Interviewer: What is the starting point, and how does it sit on its target, the RNA-binding protein KhpA from Candidatus Chisholmbacteria?
Target sequence: MKPLLEHLLKSIADHPDAVTVSEQQDSTGTVVLNASVHPEDMGRVIGKQGRIINAIRTLVKVKALKAGQRVLINLNEPQKSPTESSQDSPPEPPQPPTPNPDHPPKS
Starting antibody, heavy and light variable domains: VH: EVQLVESGGALVQPGRSLRLSCAASGFTFSDYNMHWVRQAPGKGLEWVSGIISIINEAGYADSVKGRFTISRDNAKNSLYLQVNSLRAEDTALYYCVKEAPYSGYEIPGWIRLDYWGQGTLVTVSS VL: DIVMTQFPLSLPVTPGEPASISCRSSQSLLFSNGKNYLDWYLQKPGQSPQLLIYLASNRASGVPDRFSGSGSGTDFTLKISRVEAEDVGVYYCMQNALLFTFGQGTRLEIK

Here is the predicted structure of the unmutated complex.
Amino acid sequence: MKPLLEHLLKSIADHPDAVTVSEQQDSTGTVVLNASVHPEDMGRVIGKQGRIINAIRTLVKVKALKAGQRVLINLNEPQKSPTESSQDSPPEPPQPPTPNPDHPPKS
Amino acid sequence: EVQLVESGGALVQPGRSLRLSCAASGFTFSDYNMHWVRQAPGKGLEWVSGIISIINEAGYADSVKGRFTISRDNAKNSLYLQVNSLRAEDTALYYCVKEAPYSGYEIPGWIRLDYWGQGTLVTVSS
Amino acid sequence: DIVMTQFPLSLPVTPGEPASISCRSSQSLLFSNGKNYLDWYLQKPGQSPQLLIYLASNRASGVPDRFSGSGSGTDFTLKISRVEAEDVGVYYCMQNALLFTFGQGTRLEIK
Repeated sequence: MKPLLEHLLKSIADHPDAVTVSEQQDSTGTVVLNASVHPEDMGRVIGKQGRIINAIRTLVKVKALKAGQRVLINLNEPQKSPTESSQDSPPEPPQPPTPNPDHPPKS
Repeated sequence: EVQLVESGGALVQPGRSLRLSCAASGFTFSDYNMHWVRQAPGKGLEWVSGIISIINEAGYADSVKGRFTISRDNAKNSLYLQVNSLRAEDTALYYCVKEAPYSGYEIPGWIRLDYWGQGTLVTVSS
Repeated sequence: DIVMTQFPLSLPVTPGEPASISCRSSQSLLFSNGKNYLDWYLQKPGQSPQLLIYLASNRASGVPDRFSGSGSGTDFTLKISRVEAEDVGVYYCMQNALLFTFGQGTRLEIK
């Protein structure tokens, strides 16, 4: 799975040579992929409302399913401004959204 | 409001094919990964297939691999499941399921399933 | 494959009494981030499944606080501190570690 994730990130990044992916297996048997990208690429890799990183994560899990392999993908924060990752507050619970901000009827 | 409306379920003989459809509204369909989950009568839920939002990639449960094909048409806000070589054990209510939006946080590897349709019934009987 | 086993499969309960449902996975659902990738769903009669508890112990939005989840690794429990008539339905645990596998379901009924 490391080559797949690395390829996807390099295809998105403006700085593909700053893309690094490490792979290790933790004590639970999970493959942990730790990815770093150039700070200027963080917003691009995450995408609006996380749609890019969510698509990448589901894709990697789908490909790993064939091998019966559990996978965890960490996107390491660059040593930079927390504004791009300022959502350190507790996770919002899943909920059925009424008017969803990602349903843009507005031009 | 999010709506997922499945159709195309029918009573069919073994070995036949069907195309299930899911009409989506109330959200930007092309931004979300989508799934099919089925429920056989008197049994539990089974994930069948999922499809990625931004690229044409899909996954399948072993029980349907090679016989079922998931697809999407973003211009029509529609999700499809082509179900071929149907068997009695494919008899089930088939749900169209949406992944949730990223809500200002991210939990690595956790996939949220936030909206389910009402399902479309496929019955495979001789 | 991760096998999910629930018990009991049928749970008749007197209104106002507590209820407890167990879920066991064939593999640990605990990841190195300290989170257990197990979710609970409720399917009320004639309805689609709805998310009740996520990541073992977090209530989904709008879920009453009489519902609680606990457990870690391979053994998980859903508790209802005081069952109400609206709680009838089938409860499923689902592993979210290797895409998705559901337990067989626990039918909660008022006796």

Designer: Everything I describe, poses and binding alike, is calculated by computer; none of it has been measured at the bench. Residues are numbered sequentially along each chain. In the model, both chains grip a surface of helices, strands and loops. Heavy Asp31 and Glu106 form salt bridges with target Arg51 and Arg57, and heavy Glu57 forms one with target Lys63. Heavy Asn33 and Glu99 hydrogen-bond to target Thr58, while heavy Ile52 packs against target Ala55, Thr58 and Leu59. On the light side, Phe31 covers target Thr30, Arg70 and Leu72, and Leu98 and Leu99 pack around target Leu65.

Interviewer: The first trial pairs two replacements in CDR-L3, light Ala97→Lys and light Leu98→Thr. Does the binder now bind the target more or less avidly?

Designer: Much less avidly, it seems, so the template stays as it is. Ala97 only grazes target Lys61 and Arg70, while Leu98 packs on target Leu65, Gly68, Gln69 and Arg70. The model finds no reliable pose for the variant. Thr98 is smaller and more polar than leucine, which may cost greasy contact, but the pair can't be separated.

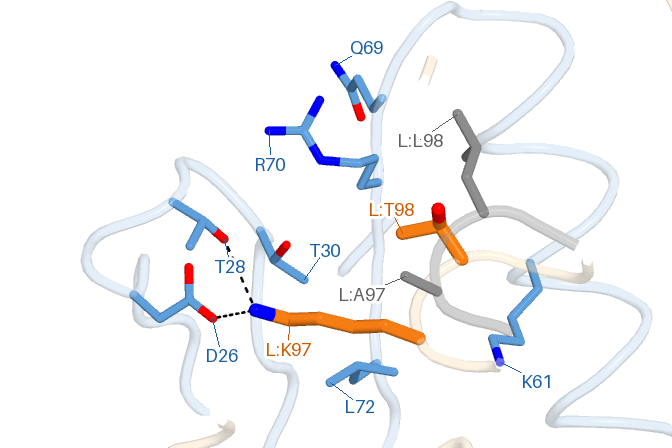
Light Leu98→Thr and Ala97→Lys, with the old side chains gray, the new ones orange, and target residues including Lys61, Gln69 and Arg70 blue. These views use one predicted model apiece and draw its polar contacts as dashes; only those that persist from model to model count as bonds in the text.

Interviewer: Next come heavy Asn33→Ile in CDR-H1 and heavy Arg112→Val in CDR-H3. Is this a worse binder than the template?

Designer: Yes, it is predicted to bind plainly worse, and the template stands. Asn33 hydrogen-bonds to target Thr58 and packs on it; Arg112 has no steady target contact. Isoleucine's side chain cannot hydrogen-bond, which probably hurts at position 33. The variant's pose is too uncertain to show what replaces the lost contact.

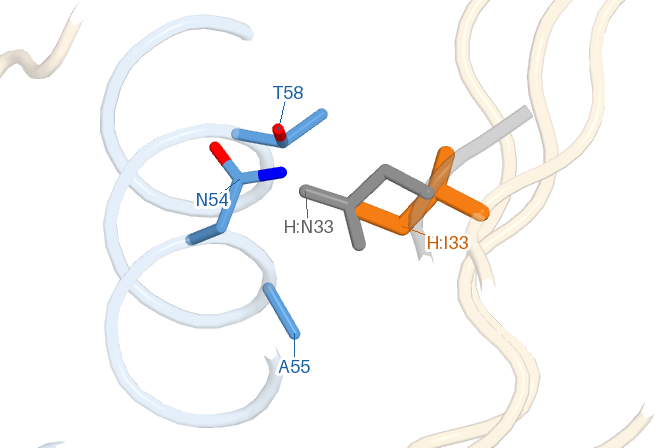
Heavy Asn33→Ile near target Asn54, Ala55 and Thr58.

Interviewer: Now heavy Ile52→Val in CDR-H2 with heavy Pro101→Leu in CDR-H3. Does binding survive intact?

Designer: Yes, and it is predicted to improve, so this becomes the template. Val52 keeps the packing on target Ala55, Thr58 and Leu59. Position 101 goes from no steady contact to packing on target Gln49, Arg51 and Asn54, and that added side-chain contact may help. The pose also shifts: heavy Tyr105 reaches target Met42 and Ile46, while heavy Tyr102 loses its packing on Gln49 and Gly50. The gain belongs to the pair.

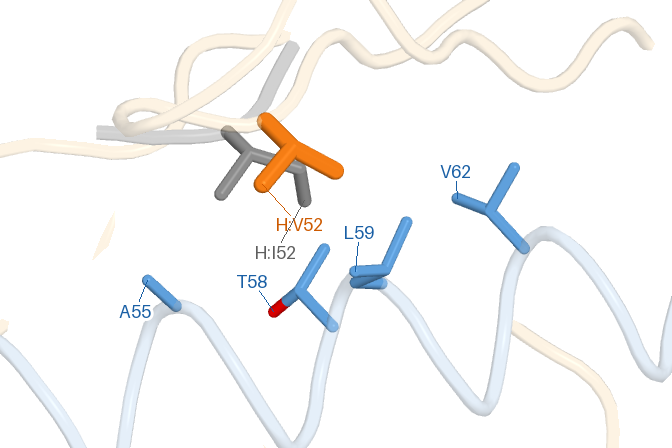
Heavy Ile52→Val beside target Ala55, Thr58, Leu59 and Val62.

Interviewer: The next trial has heavy Glu57→Asp in CDR-H2 and heavy Glu99→His in CDR-H3. Does the variant bind more tightly than the template?

Designer: No; predicted binding is far weaker, and the template is kept. Glu57 packs on target Leu59 and Lys63 and forms a salt bridge with that lysine. Glu99 hydrogen-bonds to target Thr58. Aspartate keeps the negative charge but is shorter, so it may reach the lysine less well. No dependable pose emerges, and the histidine could be equally to blame.

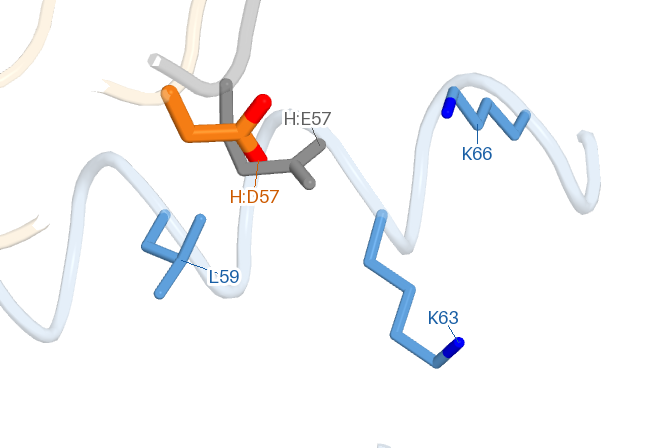
Heavy Glu57→Asp facing target Leu59, Lys63 and Lys66.

Interviewer: Then heavy Ser53→Gly in CDR-H2 and light Asn96→Ser in CDR-L3. More avid, or less?

Designer: Much less avid, by the prediction, so nothing carries forward. Ser53 makes only slight contact with target Ala55. Asn96 hydrogen-bonds to target Lys61 through its backbone, which serine also has. The known contacts therefore don't explain so large a loss, and the variant has no trustworthy pose to consult.

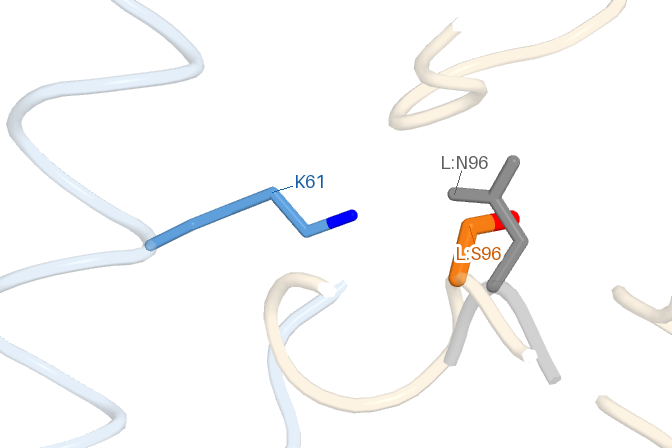
Light Asn96→Ser beside target Lys61.

Interviewer: Heavy Ile54→Thr in CDR-H2 comes with light Ser32→Asn in CDR-L1. Is the result a worse binder than the template?

Designer: Yes, far worse as modelled, and the template remains. Ile54 packs on target Ala55; Thr54 merely skims target Ile52 and Ala55, perhaps because it is smaller and more polar. Light Asn32 still packs on target Asp26, but its hydrogen bond moves from there to target Ser27. Elsewhere, heavy Tyr105 loses target Met42 and heavy Pro108 loses target Ile73. Neither replacement can be singled out.

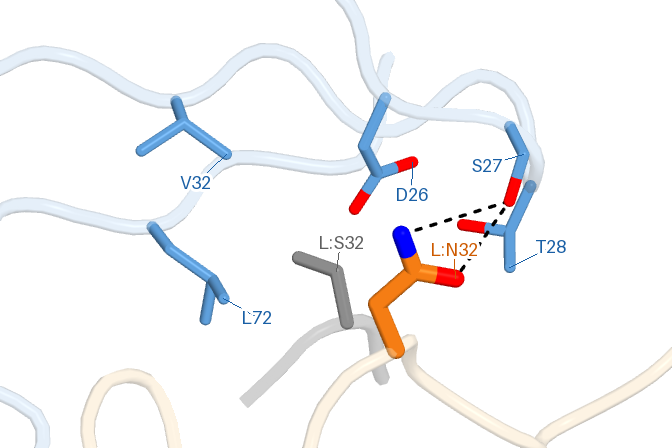
Light Ser32→Asn among target Asp26, Ser27, Thr28, Val32 and Leu72.

Interviewer: Heavy Asp31→Asn in CDR-H1 and light Phe31→Arg in CDR-L1 are next. Does binding survive them?

Designer: No, it is expected to weaken greatly, and the template is unchanged. Heavy Asp31 forms a salt bridge with target Arg51, and neutral asparagine can't. Light Phe31 packs on target Thr30, Arg70 and Leu72; arginine there puts positive charge near target Arg70. Either change could plausibly hurt, but they were made together and the variant's pose is unresolved.

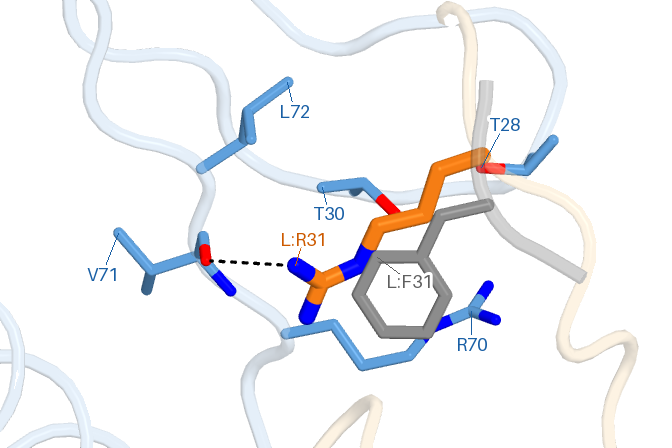
Light Phe31→Arg near target Thr28, Thr30, Arg70, Val71 and Leu72.

Interviewer: What about heavy Ala58→Ile in CDR-H2 with heavy Tyr102→Trp in CDR-H3? Does this variant bind more tightly?

Designer: No; it is predicted to bind far more weakly, so the template holds. Ala58 lightly touches target Val62. Tyr102 makes slight contacts with target Gln49, Gly50, Asn54 and Arg57. Both new side chains are larger, and there may be little room for them, though without a credible pose that remains a guess.

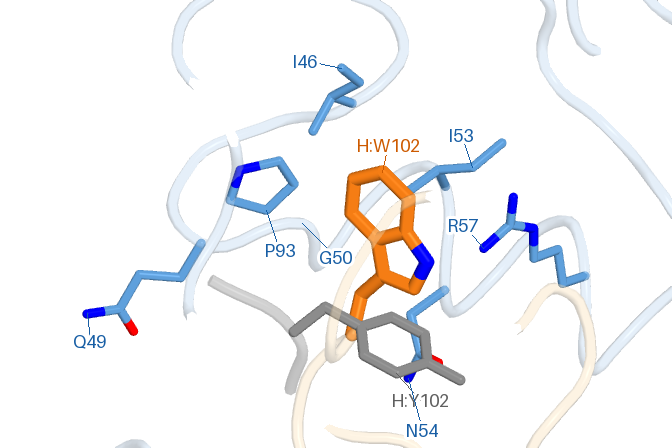
Heavy Tyr102→Trp among target residues including Gln49, Gly50, Asn54 and Arg57.

Interviewer: Heavy Tyr105→Phe in CDR-H3 now joins light Asn96→Thr in CDR-L3. Does the binder hold on more or less avidly?

Designer: Much less avidly, it seems, and the template stays. Tyr105 packs on target Met42, Ile46, Ile53 and Glu77. Phenylalanine keeps the ring and loses only the hydroxyl, for which the template shows no hydrogen bond. Asn96 again offers target Lys61 a backbone hydrogen bond. These contacts don't account for the drop, and the variant's pose is unclear.

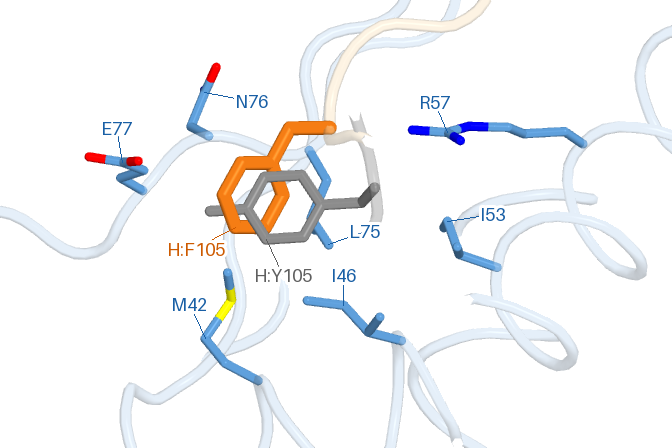
Heavy Tyr105→Phe near target residues including Met42, Ile46, Ile53 and Glu77.

Interviewer: The next pair is heavy Leu101→Ile in CDR-H3 and light Ala60→Ile in CDR-L2. Is it a worse binder than the template?

Designer: No, it is predicted to bind about the same, and the template is retained. Ile101 still packs on target Arg51 and Asn54, exchanging Gln49 for Gly50. Light Ile60 gains packing on target Pro96, where alanine had no steady contact. Leucine and isoleucine are similar in size and greasiness, which may be why little changes.

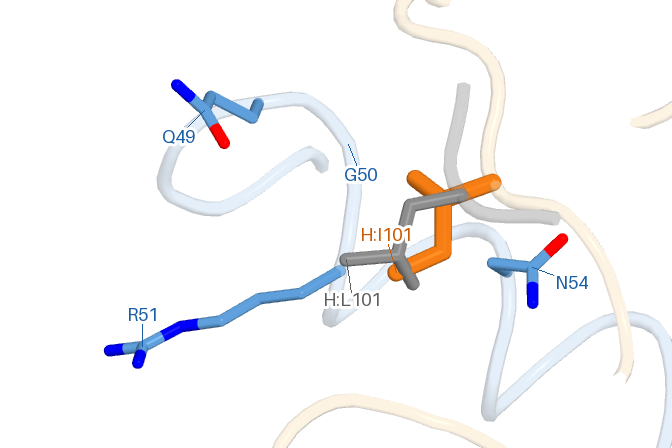
Heavy Leu101→Ile beside target Gln49, Gly50, Arg51 and Asn54.

Interviewer: Now heavy Pro108→Met in CDR-H3 and light Leu30→Trp in CDR-L1. Does binding come through intact?

Designer: Yes, and the prediction is an improvement, so both replacements enter the template. Pro108 packs on target Ile73 and Asn74; Met108 packs on target Ile53 and Ile73, a greasier pairing that may help. Light Leu30 barely meets target Arg70, whereas Trp30 hydrogen-bonds to it through its backbone. Light Asn33 gains packing on target Leu72, though heavy Ile55 loses target Leu59. The credit is shared.

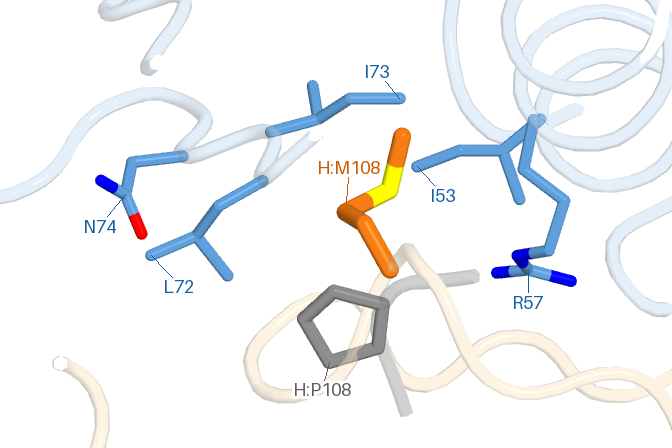
Heavy Pro108→Met near target Ile53, Arg57, Leu72, Ile73 and Asn74.

Interviewer: Heavy Gly109→Met in CDR-H3 stands alone in the next trial. Does it bind more tightly than the template?

Designer: Yes, more tightly by prediction, and it becomes the template. The backbone hydrogen bond to target Lys61 survives. Glycine has no side chain to add, whereas methionine packs on target Lys61, Val71, Leu72 and Ile73. That new hydrophobic contact is the likely reason, and here the gain does belong to one replacement.

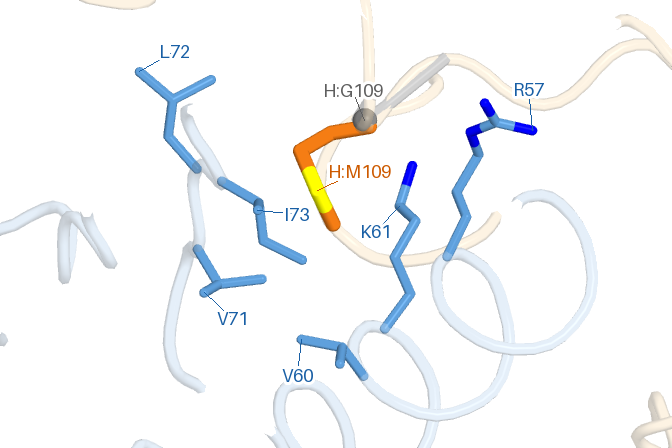
Heavy Gly109→Met against target residues including Lys61, Val71, Leu72 and Ile73.

Interviewer: Heavy Asn33→Arg in CDR-H1 is tried with light Ala97→Ser in CDR-L3. More avid, or less?

Designer: Much less avid, it seems; the template is untouched. Asn33 hydrogen-bonds to target Thr58 and to the backbone of target Asn54. Arginine can also hydrogen-bond, but it is much longer and charged, so it may not fit. Light Ala97 only brushes target Lys61. The variant has no convincing pose, and the two effects remain entangled.

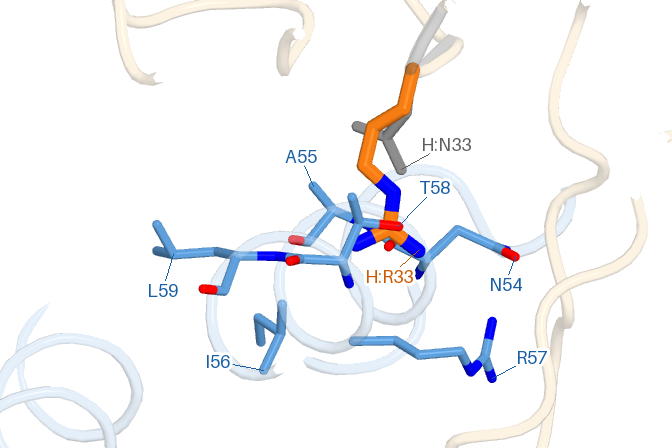
Heavy Asn33→Arg, with the variant laid onto the earlier design's pose, near target Asn54 and Thr58.

Interviewer: Light Leu99→Ile in CDR-L3 comes alone. Does it make a worse binder than the template?

Designer: No, binding is predicted to be about the same, and the template is kept. Ile99 packs on target Lys61, Val62 and Leu65, just as leucine does. The two side chains are alike in size and greasiness, which probably explains the tie. Heavy Gly104 loses a backbone hydrogen bond to target Arg57, without a clear penalty.

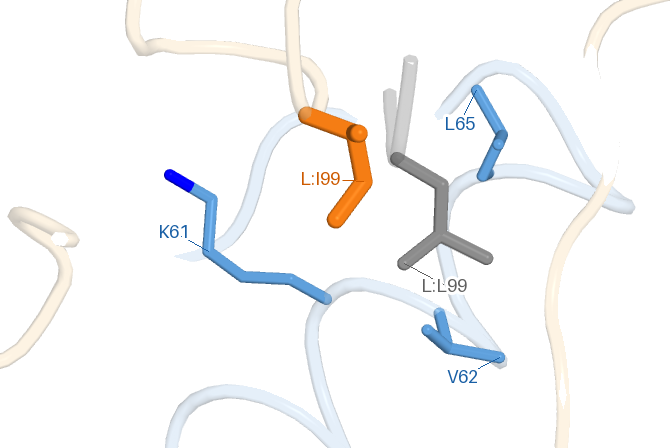
Light Leu99→Ile packed among target Lys61, Val62 and Leu65.

Interviewer: And light Ala97→Leu in CDR-L3, also alone: does binding survive it?

Designer: No, it is predicted to weaken severely, so the template stays. Leu97 gains packing on target Arg70, where alanine only grazed target Lys61. Yet heavy Tyr102 loses its backbone hydrogen bond to target Asn54 and another hydrogen bond to target Arg57. The bulkier side chain may disturb the fit between the chains and the target.

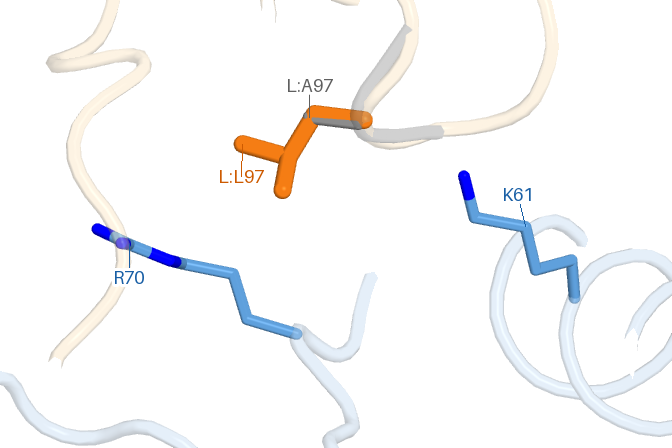
Light Ala97→Leu, with the old binder laid onto the new pose, beside target Lys61 and Arg70.

Interviewer: Which design is best overall, then?

Designer: The template set by heavy Gly109→Met, which also carries heavy Ile52→Val, Pro101→Leu and Pro108→Met, and light Leu30→Trp. It is predicted to bind far better than the starting design.
Best design, heavy and light variable domains: VH: EVQLVESGGALVQPGRSLRLSCAASGFTFSDYNMHWVRQAPGKGLEWVSGIVSIINEAGYADSVKGRFTISRDNAKNSLYLQVNSLRAEDTALYYCVKEALYSGYEIMMWIRLDYWGQGTLVTVSS VL: DIVMTQFPLSLPVTPGEPASISCRSSQSLWFSNGKNYLDWYLQKPGQSPQLLIYLASNRASGVPDRFSGSGSGTDFTLKISRVEAEDVGVYYCMQNALLFTFGQGTRLEIK

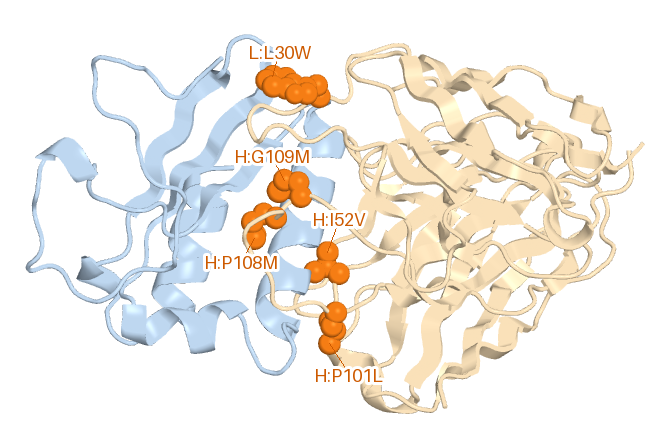
The whole final complex, with the target pale blue, the binder pale orange, and side chains that differ from the start as orange spheres.

Interviewer: What does this target want from a binder?

Designer: The predictions favor greasy side chains in CDR-H3. Methionine at heavy 109 has the clearest support, reaching target Val71, Leu72 and Ile73; methionine at 108 and leucine or isoleucine at 101 also look suitable, though they were tested in pairs. Heavy 52 accepts valine against target Ala55 and Leu59.

Around the target's basic residues, the predictions favor keeping glutamate at heavy 57 for Lys63 and Lys66, and aspartate at heavy 31 near Arg51. Heavy 33 seems to want a compact polar residue: both isoleucine and arginine fared badly, each alongside another change. Heavy Glu99 and Tyr105 are also best kept, with the same caution.

On the light chain, Phe31 suits target Leu72, and position 99 takes leucine or isoleucine. Position 97 should stay small: leucine alone was predicted to be very damaging. Even serine there came with a large loss, but heavy Arg33 was present too. What to avoid, then, is bulk at light 97, and, more tentatively, positive charge at light 31 or lost grease at light 98.